# A nanobody against the helical face of podocin

A lone tryptophan lies beside an aspartate on one helix of this pit viper (Crotalinae) podocin sequence, which may represent only a domain of the protein. Nearby, a second helix offers leucines and alanines. A 113-residue nanobody was varied against this surface, each step starting from the running best. All structures and effects described here were computed, and none was measured.

Target sequence: MILLHSRLSLQIFTKDPLIIDVDGVIYYRVQDAFLAVTKISDVDAATNLLAKAIMKNTLGAQTLSHLISDREKIAKEIQVLLDNITRDWGVKVEHVEIKNVKTQVNVRGSV

Starting nanobody: EVQLVESGGGVVQPGGSLRLSCVASRIIGRLEIVAWYRQTPGNQRDWLATITNDGDVFYADSVKGRFTVSRDNAKNTVYLQMNSLRPEDTALYYCRDQIKDYWGQGTLVTVSS

Residues are numbered sequentially along each chain, without an antibody numbering scheme. In the starting model, the nanobody's framework placed W47 against target W89 and hydrogen-bonded Y37 to target D88, while its D46 and D61 held the region around target K39.

## CDR1 and CDR2 along the leucine-bearing helix

The first step was I33→S, at a CDR1 isoleucine that packed against target L50, A53 and I54. Against the running best, the variant lost heavily on predicted affinity. It could not be placed reliably on podocin, probably because small, polar serine cannot cover a hydrophobic patch.

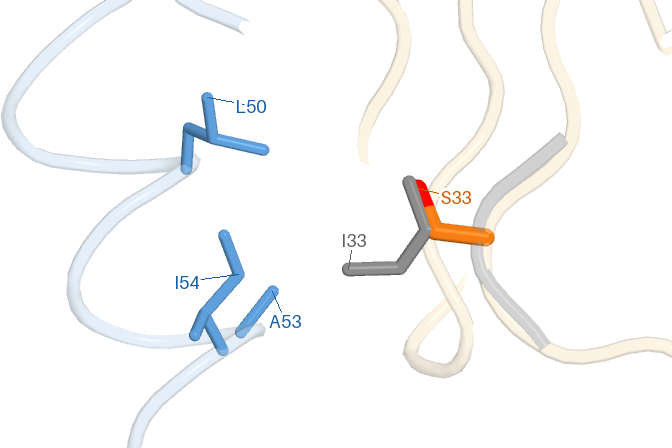
I33→S overlaid on the earlier pose near target L50, A53 and I54, with the old side chain gray, the new one orange and target residues blue. Throughout, dashed lines are the polar contacts of just the one model drawn; the text counts only contacts that most of the models share.

I33→K + F58→M + Y59→N altered the same isoleucine, along with F58, which rested on target A46, L49 and L50, and Y59, which grazed target I40. The combination severely impaired modelled binding and left the pose uncertain. Burying a charge at position 33 is a plausible cause, though not an isolated one.

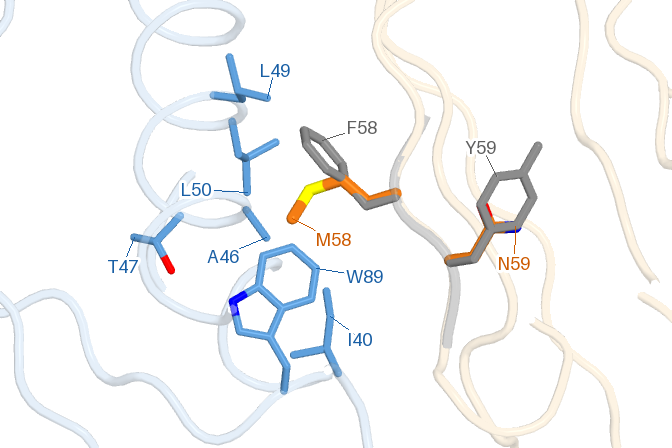
F58→M and Y59→N overlaid on the earlier pose near target I40, A46, L49 and L50.

I33→Y + T52→K + Y59→E also changed T52, which lay against target A53. The computed outcome was a large loss, with no dependable complex. Tyrosine and lysine may both have been too large for their places against the helix.

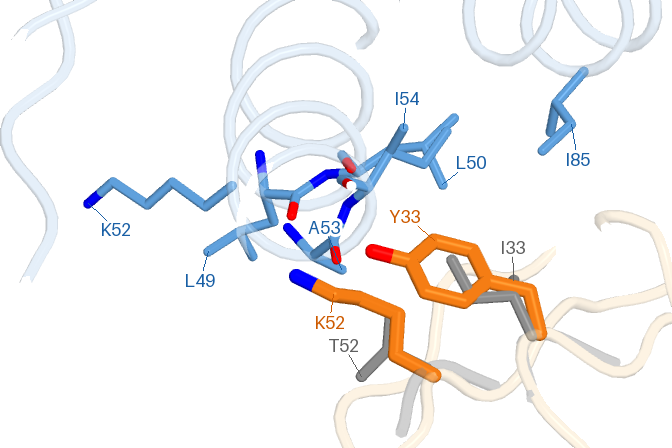
I33→Y and T52→K overlaid on the earlier pose near target L50, A53 and I54.

N53→K + F58→Y + Y59→F replaced an asparagine at the edge of target N57 and both CDR2 aromatics. It was predicted to weaken binding. K53 and F59 stayed peripheral, while Y58 kept target L49 but lost A46 and L50, suggesting that the added hydroxyl suited this nonpolar surface poorly.

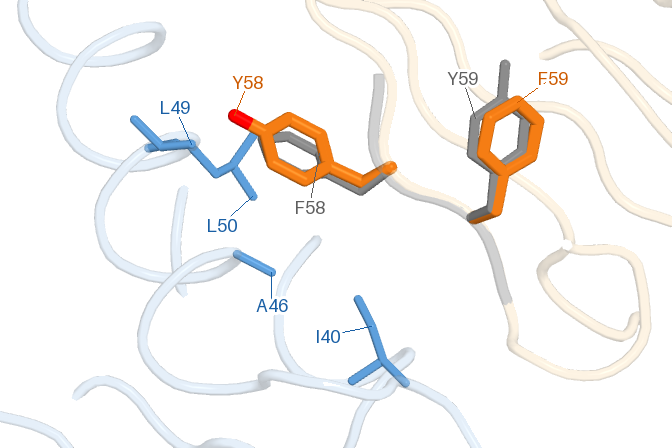
F58→Y and Y59→F beside target I40, A46, L49 and L50.

## CDR3 and the neighboring helix

T52→I + D56→T + Q98→H changed the threonine on target A53, an aspartate with no consistent contact, and a CDR3 glutamine lying on target I85. Its predicted effect was an improvement, and it became the running best. I52 still met target A53, T56 brushed L49, and H98 packed on N84 and I85 while hydrogen-bonding to N84. Binder I33 exchanged target A53 for I85, and binder D54 lost its salt bridge to target K56. Histidine's extra contacts may have helped, but credit belongs to the set.

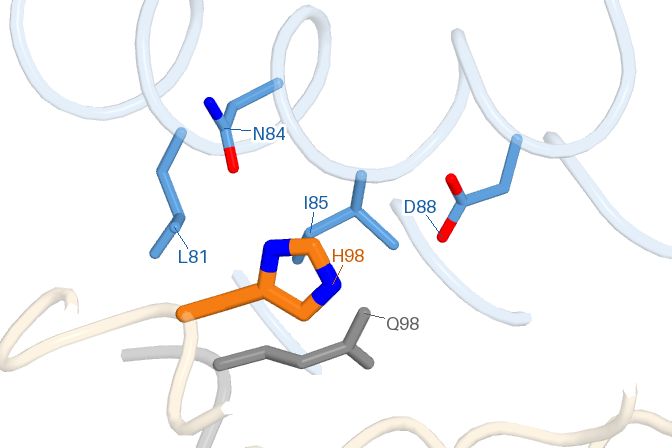
Q98→H beside target L81, N84, I85 and D88.

E32→D + R96→W + H98→D involved a glutamate skimming target N57 and two residues hydrogen-bonded to target N84. The computed verdict was strongly detrimental, and no credible pose emerged. The substitutions probably sacrificed those bonds and brought a negative charge near target D88.

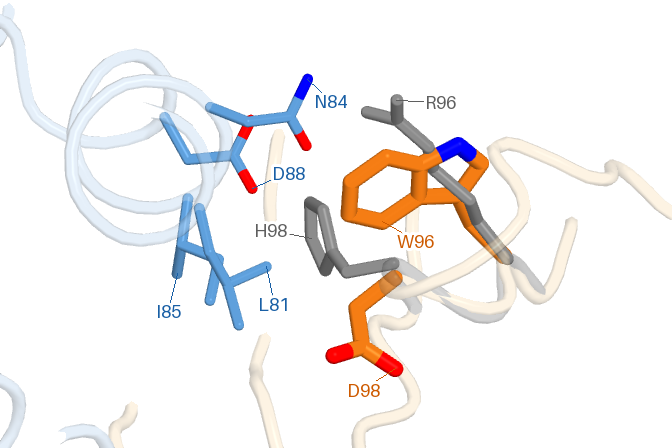
H98→D and R96→W overlaid on the earlier pose near target N84, I85 and D88.

## The rim and center of the interface

Y59→H replaced a tyrosine that only brushed target K39 and I40. The variant roughly tied the running best on predicted affinity and was not kept. Histidine made the same glancing contacts, as might be expected at the rim.

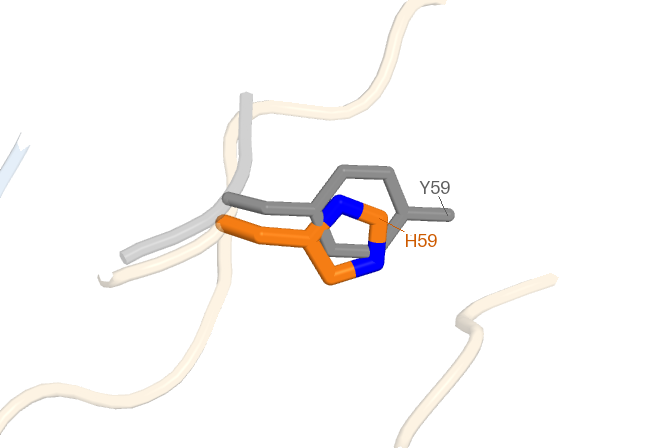
Y59→H, with no target residue close enough to be drawn.

I52→L + F58→Y + H98→W changed the residues on target A53, on the A46/L49/L50/W89 patch, and on N84 and I85, respectively. Modelled binding was badly impaired, with no trustworthy pose. Altered shape or added bulk at these packed positions may have prevented a close fit.

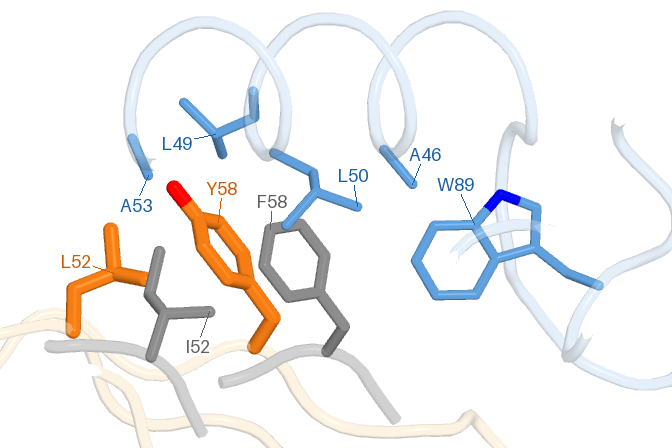
F58→Y and I52→L near target A46, L49, L50, A53 and W89.

R30→I + N53→D + I99→T replaced an arginine without a lasting contact, the asparagine near target N57, and an isoleucine on target L81. The computed outcome was an improvement, and all three were carried forward. Their own contacts hardly changed and do not explain the gain. Elsewhere, binder I33 reached target L81, and the side chain of binder H98 switched its hydrogen bond from target N84 to D88, hinting at a small repositioning.

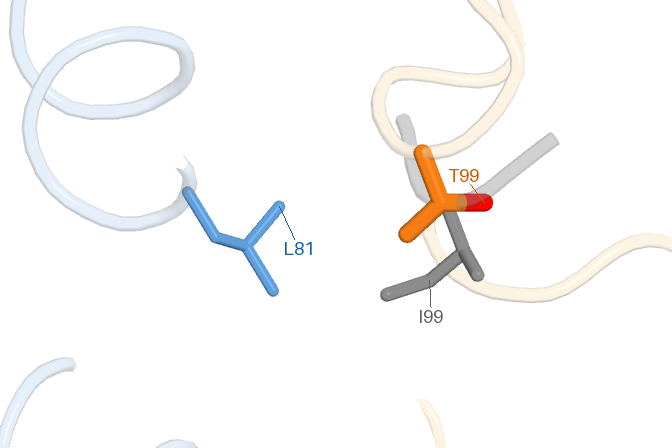
I99→T beside target L81.

T56→Y + Y59→D + H98→S changed marginal contacts with target L49 and the K39/I40 region, plus the histidine bonded to target D88. Binding was predicted to weaken. Y56 packed on target L49, and S98 retained I85 and a backbone hydrogen bond with N84, but the D88 bond vanished. Binder I33 also moved from target L81 to I54. Serine was probably too short to replace histidine.

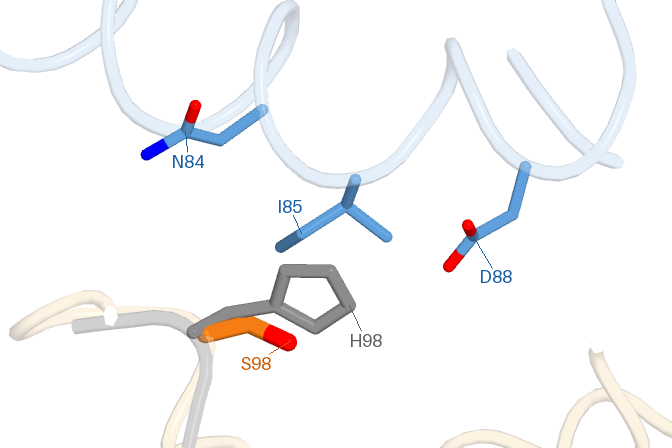
H98→S beside target N84, I85 and D88.

I52→T + Y59→V + H98→K altered that histidine, the rim tyrosine, and an isoleucine now only lightly touching target L50 and A53. The prediction was a major setback, without a reliable pose. Lysine could in principle pair with target D88, so positive charge alone was apparently insufficient in this combination.

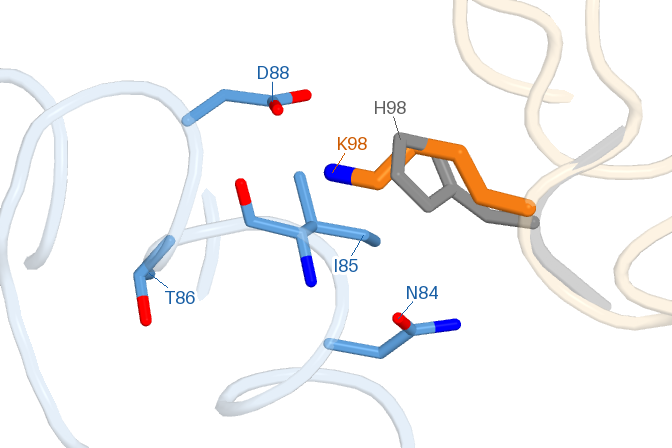
H98→K overlaid on the earlier pose near target N84, I85 and D88.

## CDR2 and its surroundings

D54→N + F58→G + Y59→T changed an aspartate grazing target A53, the phenylalanine on the leucines and W89, and the rim tyrosine. The computed verdict was severely detrimental, leaving the complex ill-defined. Glycine removes the whole side chain, making an uncovered hydrophobic patch the likeliest explanation.

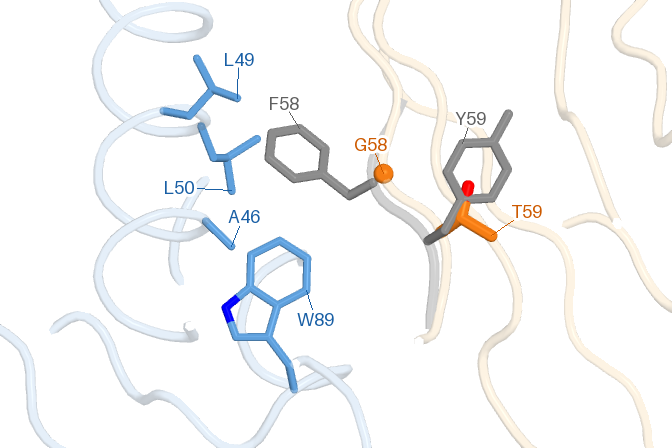
F58→G and Y59→T overlaid on the earlier pose near target A46, L49, L50 and W89.

D53→S replaced an aspartate in slight contact with target N57. Predicted affinity was about level with the running best, which stayed in place. Serine formed a hydrogen bond to N57, but an exposed bond may gain little over bonding to water.

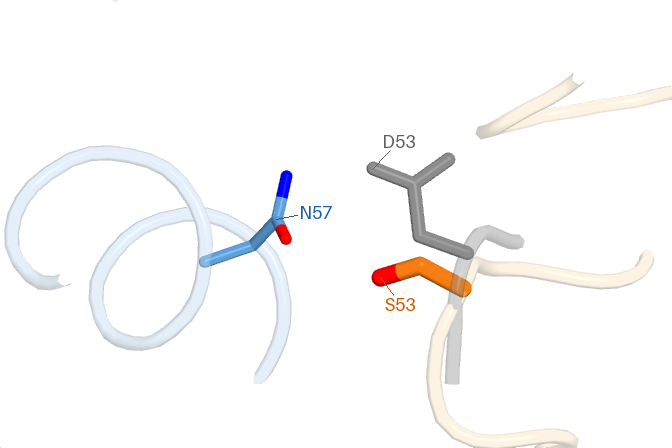
D53→S beside target N57.

D53→L + F58→L + R96→K changed the same aspartate, the phenylalanine, and the arginine bonded to target N84. Modelled binding scarcely moved, and the set was not adopted. L58 preserved phenylalanine's contacts, suggesting that aromaticity was dispensable, and L53 stayed marginal. Positions 96 and 98 lost hydrogen bonds to target N84 and D88, perhaps offset by new packing from binder I33, I52 and T56.

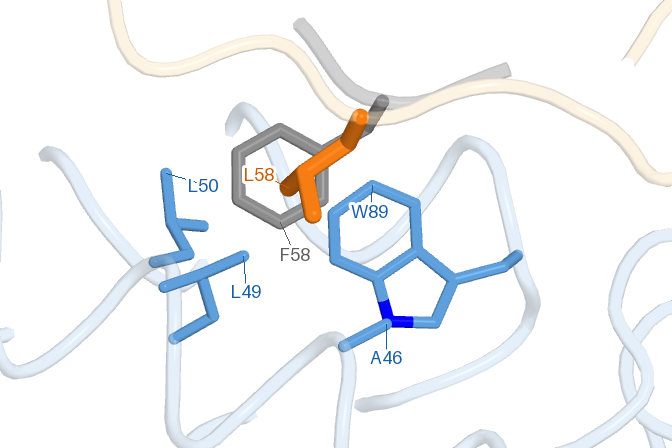
F58→L beside target A46, L49, L50 and W89.

I52→V + F58→L + H98→P altered the light contact with target L50 and A53, the phenylalanine, and the histidine linking N84, I85 and D88. The computed outcome was a loss. V52 packed on target A53, but L58 missed L50, and binder I33 traded target L81 for I54. P98 kept only target I85, probably because proline has no hydrogen-bond donor.

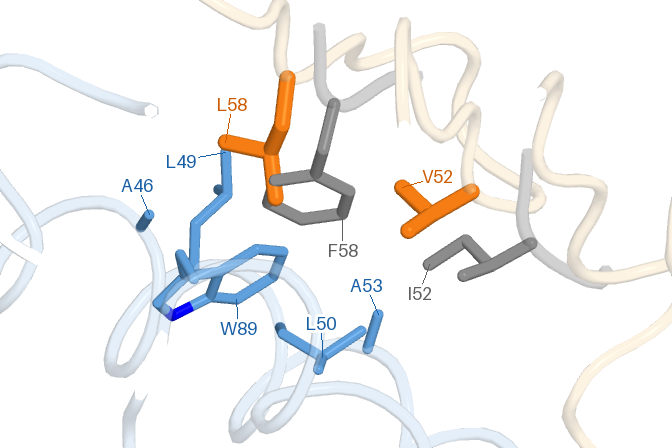
F58→L and I52→V beside target A46, L49, L50, A53 and W89.

A35→V + F58→Y + Y59→N enlarged an alanine at the margin of target D88 and changed both CDR2 aromatics. It was predicted to weaken binding greatly and gave no convincing pose. Valine may have crowded the interface, and every variant carrying Y58 had fared poorly, although that substitution was never tested alone.

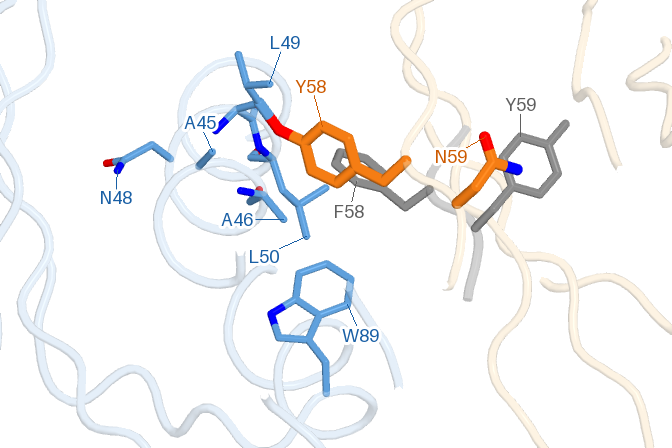
F58→Y and Y59→N overlaid on the earlier pose near target A46, L49, L50 and W89.

I33→V shortened the isoleucine, which by now packed on target L81 and I85. The predicted effect was an improvement, and it was kept. Valine retained both partners, so the contacts leave the gain unexplained, though a smaller branched hydrophobe may have fitted with less strain.

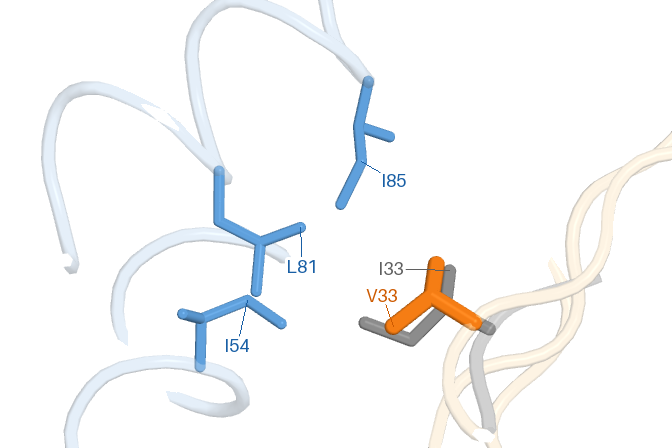
I33→V beside target I54, L81 and I85.

## What the surface asks of a binder

The overall best design carried R30→I + I33→V + T52→I + N53→D + D56→T + Q98→H + I99→T. Its predicted binding was far better than that of the starting nanobody, and its interface was modelled with confidence.

Final nanobody: EVQLVESGGGVVQPGGSLRLSCVASRIIGILEVVAWYRQTPGNQRDWLATIIDDGTVFYADSVKGRFTVSRDNAKNTVYLQMNSLRPEDTALYYCRDHTKDYWGQGTLVTVSS

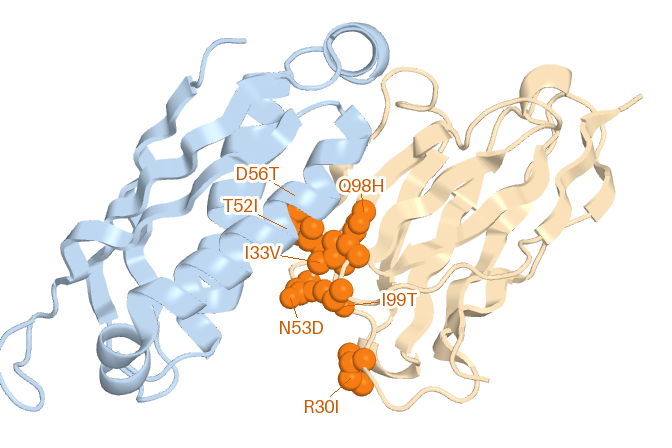
The final complex, with podocin pale blue, the nanobody pale orange and side chains that differ from the start shown as orange spheres.

The predictions favored a compact, branched hydrophobe at binder position 33, against target L81 and I85. At 58 they favored phenylalanine over target A46, L49, L50 and W89, with leucine tolerated in one combination. Histidine at 98 suited the junction of nonpolar I85 and acidic D88 on the target. Binder I52 and T99 completed the packing on target A53 and L81, though neither was tested alone.

The framework's Y37 and W47 held target D88 and W89, while its D46 and D61 engaged target K39 through S41. These residues were never varied, so their importance is inferred from contacts. Binder positions 53 and 59 each accepted a single substitution with little predicted effect.

The models argued against serine at 33 and, on the weaker evidence of combined substitutions, against charge or bulk there, glycine or tyrosine at 58, and replacing H98.